The target is a bacterial cupredoxin family copper-binding protein.

Target sequence: MPRTRRALAALALFAALAWLTPAAQAGDTAITIDNFSFTPARVTVPAGTHVVWTNRDDIPHTVTSDDKPRTLKSSPLDTGDQYSMTFDKPGTYAYFCSLHPHMQGTVVVQ

Starting minibinder sequence: ELEKKYSPKMQKSMEKLRELMYEFMEYVRSGGKDPASGFDKQTEEELKEIRKVYKKYYKKFKDPEVKEEFEKFFNQ

Predicted structure:
């Protein structure tokens, strides 16, 4: 008769998926580019964090990391443009604006 | 004689951009010998991309002497 053990397995998988709701998307980290500055200039985030830069300045800027090959390398961002990265590996990621090299920031990934 | 038609924020941005574009010119003219500029962290290909962006912006300067100086540099 129609009592199938497959129905119980489906319910267990459904409950397990409810507990695996991605926390990383709920924890997006925003960095604002304005007045020739990255704000905050230094952020510390766990591995898996999605970081989003938004240019609110009236001239273009970039997000360019110091490392080679560069982990972060945006195109020029016009006003309102965004650049993003999910950081999966622990480390310290220093970066700057390639058009304004004295503009500097840091992402610390634990 | 120069009309300042930009907003106060945009005027400050253009003044800072002018200073940075002069730093870029001096870096190029020195053959890359200005390590304090921050342009020394960038490859030749990246510097070519920076030059392209600055070339788009020099016409936005209101001072005709500044505009002419950048025009000579960027169009050679």
């Amino acid at each position: 008769m129609p009592r199938t053990r497959r129905a119980l397995a489906a319910l267990a998988l459904f409950a397990a998926l409810a507990w695996l709701t991605p926390a990383a998307q709920a924890g997006d980290t925003a960095i604002t580019i304005d007045n020739f500055s990255f704000t905050p200039a230094r952020v510390t985030v766990p591995a898996g964090t999605h970081v989003v830069w938004t240019n609110r300045d009236d001239i273009p800027h970039t997000v360019t990391s110091d490392d080679k090959p560069r982990t972060l390398k945006s195109s020029p961002l016009d006003t309102g443009d965004q650049y993003s990265m999910t950081f999966d590996k622990p480390g310290t990621y220093a970066y700057f604006c390639s058009l304004h090299p004295h503009m500097q920031g840091t992402v610390v990934v634990q | 004689e120069l009309e300042k038609k930009y907003s106060p924020k945009m005027q400050k941005s253009m003044e800072k951009l002018r200073e940075l574009m002069y730093e870029f010119m001096e870096y190029v003219r020195s053959g890359g010998k200005d390590p304090a500029s921050g342009f020394d962290k960038q490859t030749e290909e990246e510097l070519k991309e920076i030059r392209k962006v600055y070339k788009k912006y020099y016409k936005k300067f209101k001072d005709p002497e500044v505009k002419e100086e950048f025009e000579k540099f960027f169009n050679q």

All structures and outcomes described here are computed predictions, and none has been tested experimentally.

## Round 1: Leu17Gln

The Leu17Gln variant's affinity was estimated to be lower than that of its parent, the starting design. In binder helix 2, leucine had only grazed target Phe36 and His100, whereas glutamine rested against Phe36. New contacts formed elsewhere, but binder Lys9 lost its salt bridge to target Asp57, and binder Met10 lost its packing and backbone hydrogen bond with target Asp58. These losses may together have outweighed the gains, and the parent was kept.

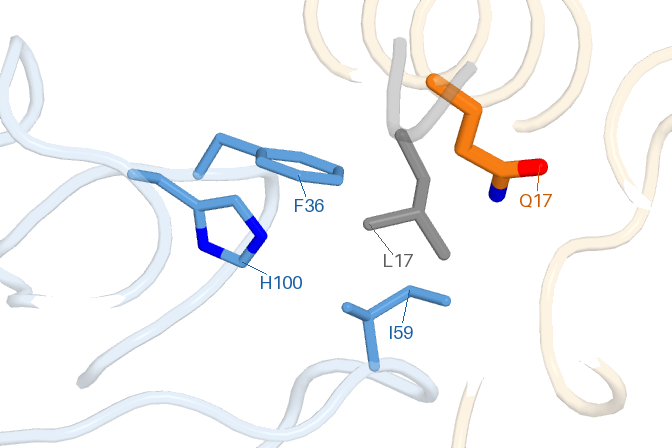
Leu17Gln near target Phe36, Ile59 and His100, with the old side chain in gray, the new one in orange and target residues in blue. Each close-up shows one of several predicted models, with close polar atoms joined by dashes; the text follows the consensus of the predictions, so the two can differ.

## Round 2: Met10Asn

With Met10Asn, the binder's engagement with the target was predicted to be severely impaired. This helix 2 methionine had lain against target Asp58 and Ile59, with a backbone hydrogen bond to Asp58, which asparagine scarcely reached. Binder Lys9 and Ser13 also lost contact with target Asp57 and Phe36, respectively. A short polar side chain probably could not replace methionine's long, flexible packing surface, so Met10 stayed.

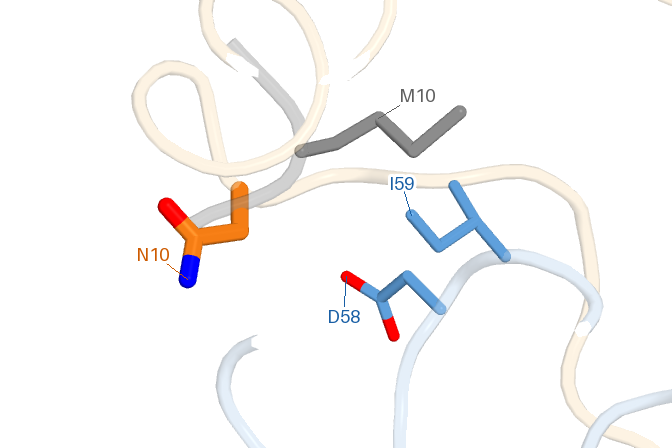
Met10Asn beside target Asp58 and Ile59.

## Round 3: Ser13Ala + Gln42Tyr

Binding was expected to be far poorer with Ser13Ala + Gln42Tyr. In the parent, Ser13 of helix 2 touched target Phe36 and hydrogen-bonded to target Asp58. Gln42, in the binder loop between helices 2 and 3, sat against target Phe96 and Ser98 and hydrogen-bonded to the latter's backbone. The variant could not be placed reliably on the target, and this round alone could not apportion the blame. Both substitutions were dropped.

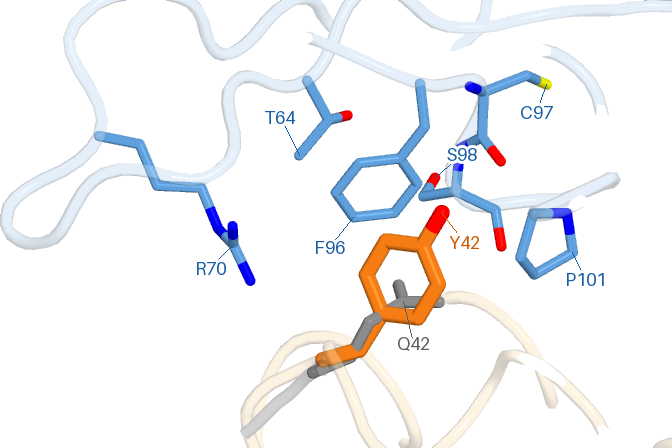
Gln42Tyr, with the variant overlaid on the parent's pose, near target Arg70, Phe96, Ser98 and Pro101.

## Round 4: Lys16Met

Introducing Lys16Met left the predicted affinity about unchanged. Either side chain at this helix 2 position leaned on target Phe36, suggesting that the ring needed only a stretch of aliphatic carbon and that the charge mattered little. An added contact between binder Val53 and target Pro76 brought no clear benefit, and the parent kept its lysine.

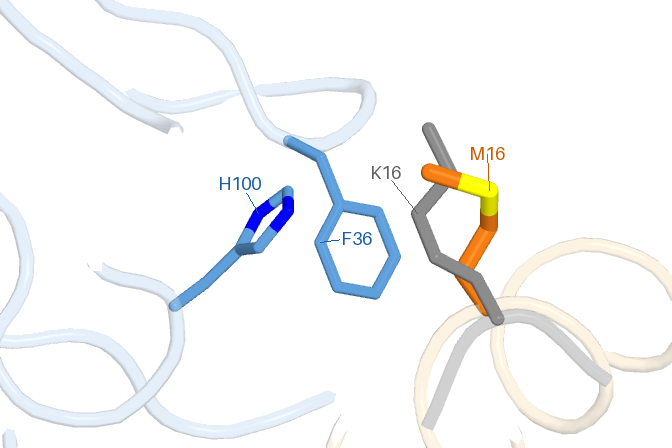
Lys16Met with target Phe36 and His100.

## Round 5: Gly38Ala + Gln42Tyr

In the predictions, Gly38Ala + Gln42Tyr appeared to compromise binding severely. Within the binder loop, alanine made fuller contact with target Pro101 than glycine had, and tyrosine reproduced glutamine's contacts with target Phe96 and Ser98. However, binder Ser13 and Lys41 lost their respective hydrogen bonds to target Asp58 and Arg70, and binder Ile50 came away from target Ser98. Extra bulk in the loop may have shifted how the binder sat. Neither substitution was retained.

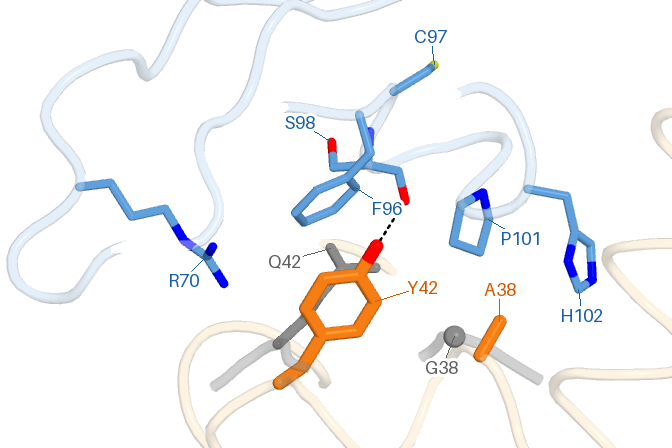
Gly38Ala + Gln42Tyr among target Arg70, Phe96, Ser98, Pro101 and His102.

## Round 6: Ser13Val

When Ser13Val was modeled, the complex was destabilized. Valine kept the contact with target Phe36 and added one with target Ile59, but had no hydroxyl to offer target Asp58. Binder Met10 lost its own hold on Ile59 and its hydrogen bond to Asp58, while binder Lys9 parted from target Asp57. The branched side chain may have crowded this part of helix 2, and serine remained.

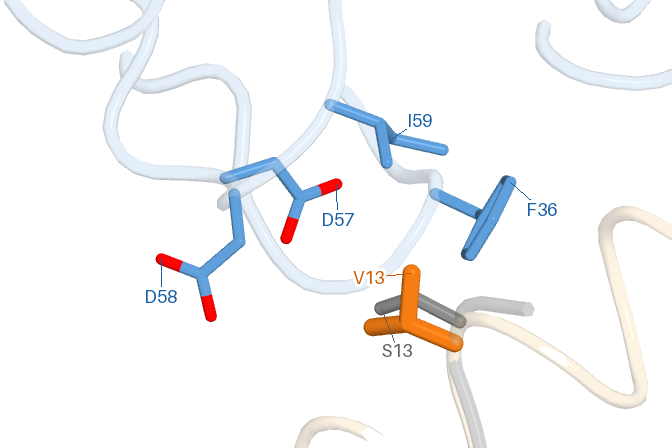
Ser13Val facing target Phe36, Asp57, Asp58 and Ile59.

## Round 7: Val53Met + Tyr57Ile

The estimated affinity of the Val53Met + Tyr57Ile variant fell below the parent's. In binder helix 3, methionine reached target Thr62 and Pro76 as well as valine's partner Leu99, and isoleucine took over tyrosine's contact with target Pro60. Despite further gains elsewhere, binder Ser13, Glu23 and Ile50 lost their respective contacts with target Phe36, His102 and Leu99. The wider local packing seemed to cost some overall fit, and the pair was discarded without either effect being isolated.

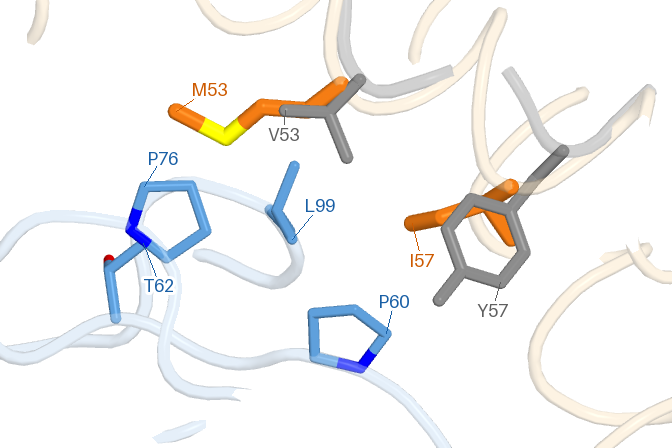
Val53Met + Tyr57Ile alongside target Pro60, Thr62, Pro76 and Leu99.

## Round 8: Lys16Tyr + Tyr57His

Once the binder took on Lys16Tyr + Tyr57His, its predicted engagement was greatly impaired. Both positions kept their partners, with Tyr16 on target Phe36 and His57 on target Pro60. Binder Leu17 gained contact with target Ile59, while binder Met10 and Ser13 lost their hydrogen bonds to target Asp58. These shifts did not readily explain so large a decline. The parent stood.

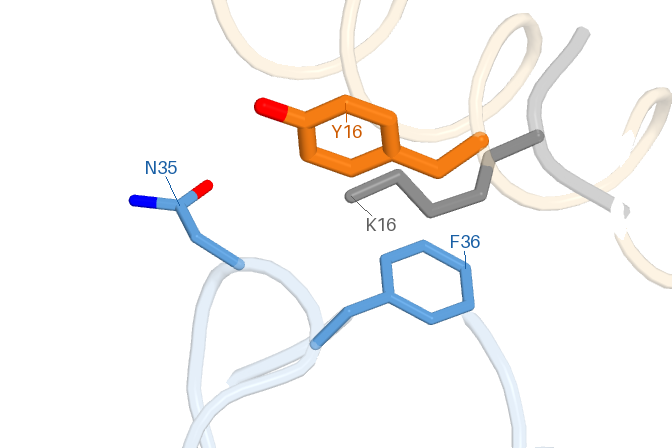
Lys16Tyr next to target Asn35 and Phe36.

## Round 9: Gln42Tyr + Asp63Phe

With Gln42Tyr + Asp63Phe, binding was predicted to be much poorer. Tyrosine preserved glutamine's contacts with target Phe96 and Ser98 and also reached target Pro101. Binder position 63, in a later loop, made no lasting contact with the target as either residue. The contacts gave no explanation for the result, and the pair was not carried forward.

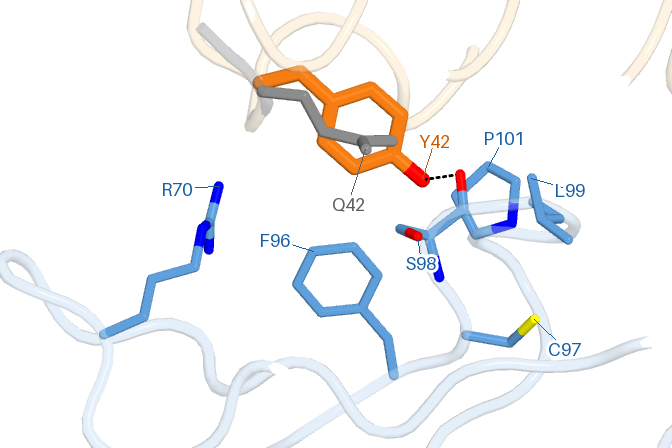
Gln42Tyr amid target Arg70, Phe96, Ser98, Leu99 and Pro101.

## Round 10: Gln42Tyr

Introducing Gln42Tyr alone sharply decreased the computed affinity. Where glutamine had fitted against target Phe96 and Ser98, the tyrosine variant yielded no dependable bound arrangement. This substitution could therefore have been enough to cause the declines in rounds 3, 5 and 9, although its companions were not thereby shown to be harmless. The site probably suited a slim, flexible amide better than a rigid ring, even when the ring made similar contacts. Gln42 was kept.

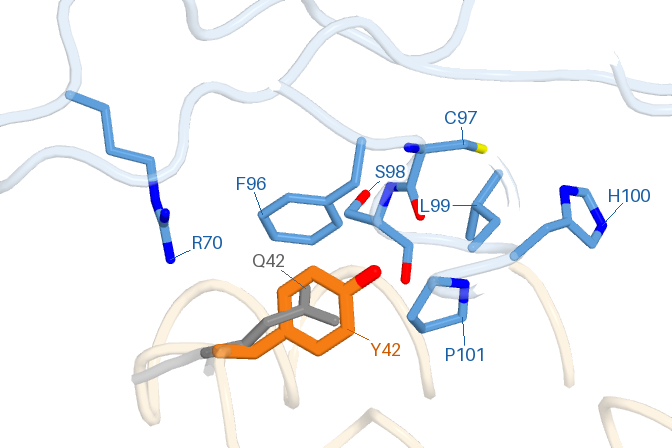
Gln42Tyr, with the variant superimposed on the parent's pose, beside target Arg70, Phe96, Ser98, His100 and Pro101.

## Round 11: Leu17Arg

As modeled, Leu17Arg appeared to weaken binding greatly. Arginine engaged the target more than leucine had, lying against Phe36 and forming a salt bridge with Asp58. Yet, as in round 1, binder Met10 lost its contacts with that aspartate and binder Lys9 lost target Asp57. Arginine may have claimed Asp58 at the expense of more useful packing by Met10. The parent was unchanged.

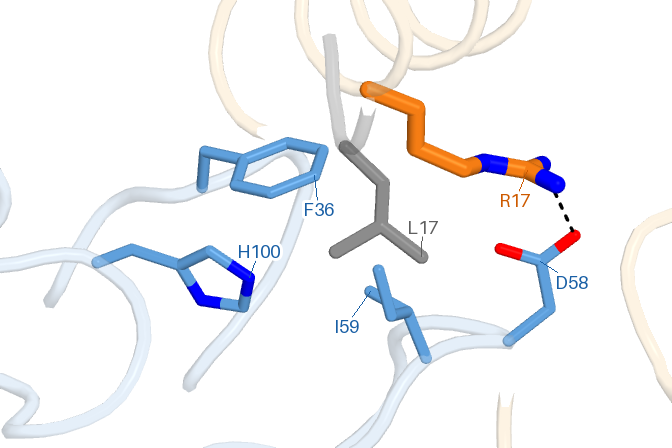
Leu17Arg with target Phe36, Asp58, Ile59 and His100.

## Round 12: Glu46Leu

The modeled complex was strongly destabilized by Glu46Leu. This helix 3 glutamate had formed a salt bridge with target Arg70 and lain along target Lys73, and no trustworthy placement emerged for the variant. Leucine could not complement either basic side chain, so the lost charge pairing was a likely cause. Glutamate stayed.

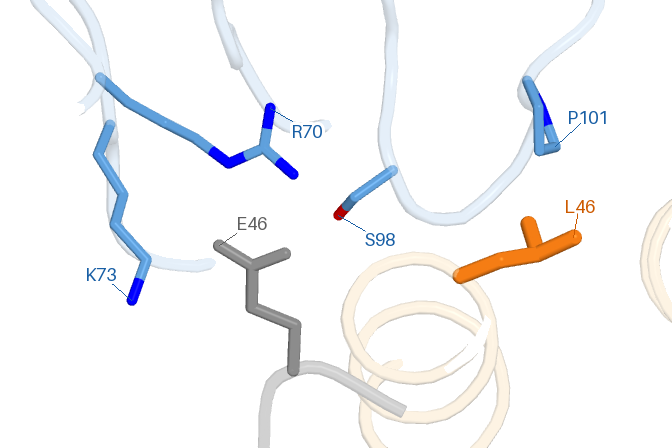
Glu46Leu, with the variant laid over the parent's pose, near target Arg70, Lys73, Ser98 and Pro101.

## Round 13: Phe39Leu + Thr43Ser

Affinity for the Phe39Leu + Thr43Ser variant was estimated to be lower than for the parent. In the binder loop, Phe39 had rested on target Pro101, whereas leucine merely brushed target Ser98. Serine gave up threonine's faint contacts with target Lys68 and Arg70, and binder Ser13 and Glu23 lost their hydrogen bonds to the target. Aromatic rings pack well against proline, making that loss a plausible contributor, but the substitutions were not tested separately. Both were set aside.

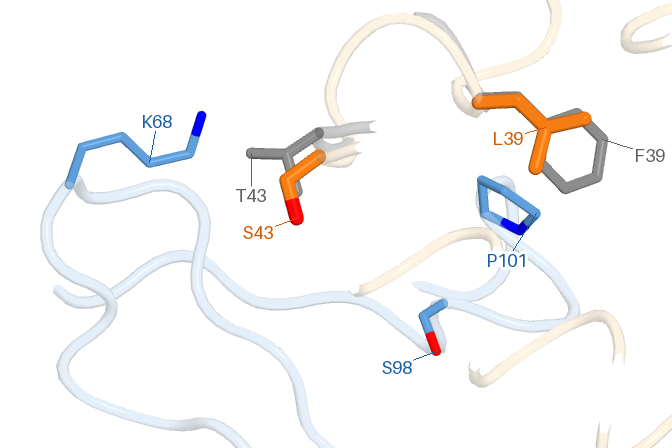
Phe39Leu + Thr43Ser near target Lys68, Ser98 and Pro101.

## Round 14: Leu17Gln + Tyr57Met

With Leu17Gln + Tyr57Met, engagement with the target was predicted to be enhanced, and this variant became the parent. Gln17 hydrogen-bonded to target His100, which leucine had only skimmed. Met57 kept tyrosine's contact with target Pro60 and extended to target Ile59. Binder Met10 released Ile59 and lost its hydrogen bond to target Asp58 but, unlike in round 1, stayed packed against that aspartate.

Because Leu17Gln alone had been unfavorable, the gain depended on Tyr57Met being present. The flexible methionine may have covered Ile59 while letting glutamine find His100. Tyr57Met was never tried alone, however, so whether glutamine helped remained open.

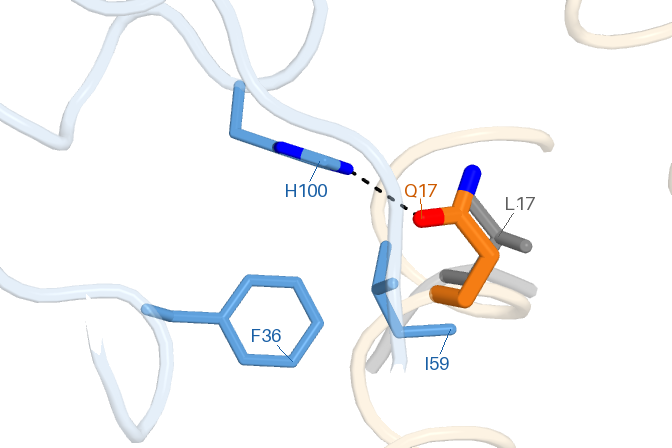
Leu17Gln beside target Phe36, Ile59 and His100.

## Round 15: Leu20Val

Binding was expected to be better when Leu20Val was added to the new parent, and the substitution was carried forward. Leucine and valine both sat against target His100 from helix 2, so the contacts did not account for the gain. The shorter hydrophobic side chain may simply have fitted more easily beside a histidine that binder Gln17 now also engaged.

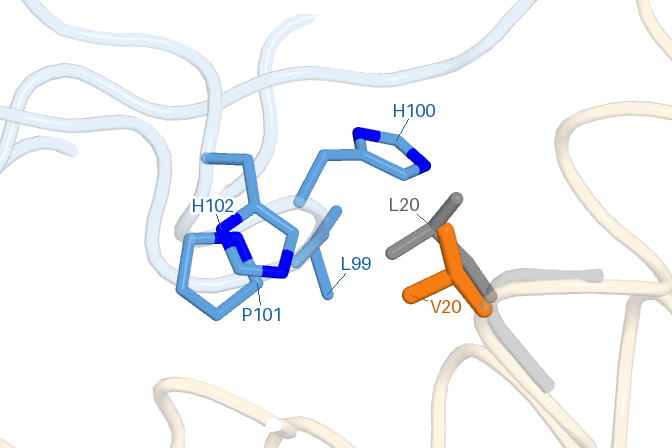
Leu20Val opposite target Leu99, His100, Pro101 and His102.

## Round 16: Lys41Arg

Introducing Lys41Arg left the computed affinity essentially where it had been. In the binder loop, arginine kept lysine's salt bridge with target Asp66, backbone hydrogen bond to target Arg70 and packing against target Phe96. It added a hydrogen bond to the backbone of target Pro101, and binder Lys9 and Glu23 gained contacts too. These mostly polar additions may have done little more than replace interactions with water. Lysine was retained.

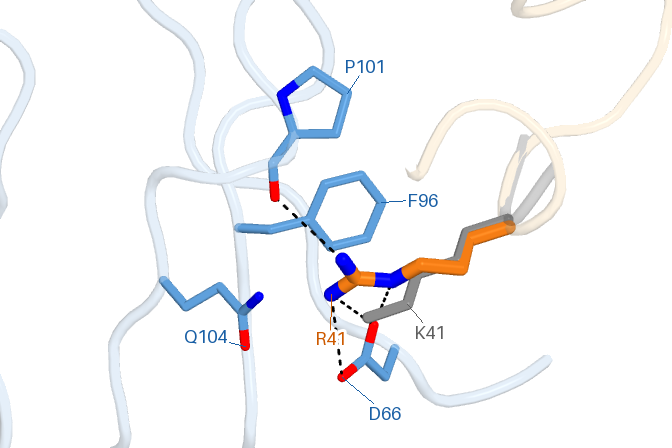
Lys41Arg with target Asp66, Phe96, Pro101 and Gln104.

## The resulting design

The best design overall carried Leu17Gln + Leu20Val + Tyr57Met. It was predicted to bind far better than the starting design, and its interface was modeled with confidence.

Final sequence: ELEKKYSPKMQKSMEKQREVMYEFMEYVRSGGKDPASGFDKQTEEELKEIRKVYKKMYKKFKDPEVKEEFEKFFNQ

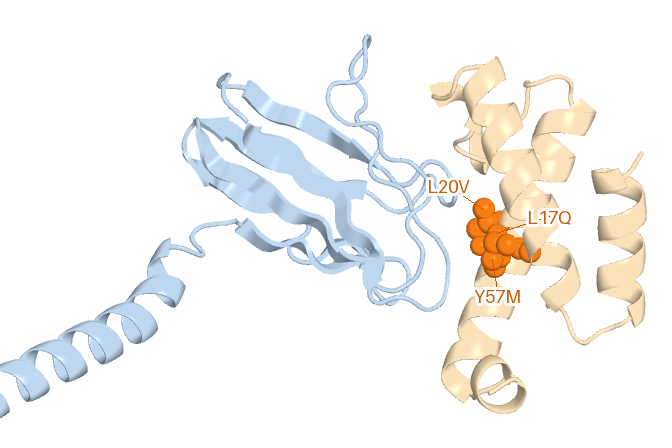
The whole final complex, with the target in pale blue, the binder in pale orange and the side chains that differ from the start as orange spheres.

## What this target wants from a binder

Along binder helix 2, the predictions favored a long, flexible Met10 against target Asp58, a small Ser13 beside target Phe36 and Ile59, and a compact hydrophobic Val20 on target His100. Binder Lys9 paired with target Asp34, while position 16 accepted lysine or methionine against Phe36. A neutral amide at binder position 17 was favored only in combination with Met57.

In the binder loop, the preferred design placed aromatic Phe39 on target Pro101, a basic residue at 41 near target Asp66, and slender Gln42 against target Phe96 and Ser98. In helix 3, acidic Glu46 faced target Arg70 and Lys73, the largely hydrophobic Ile50, Val53 and Tyr54 gathered around target Leu99, and flexible Met57 spanned target Ile59 and Pro60.

The predictions argued most strongly against tyrosine at binder position 42, leucine at 46, asparagine at 10 and arginine at 17, and also against valine at 13. Extra contacts alone were a poor guide to predicted affinity, since several variants gained them and still fared worse.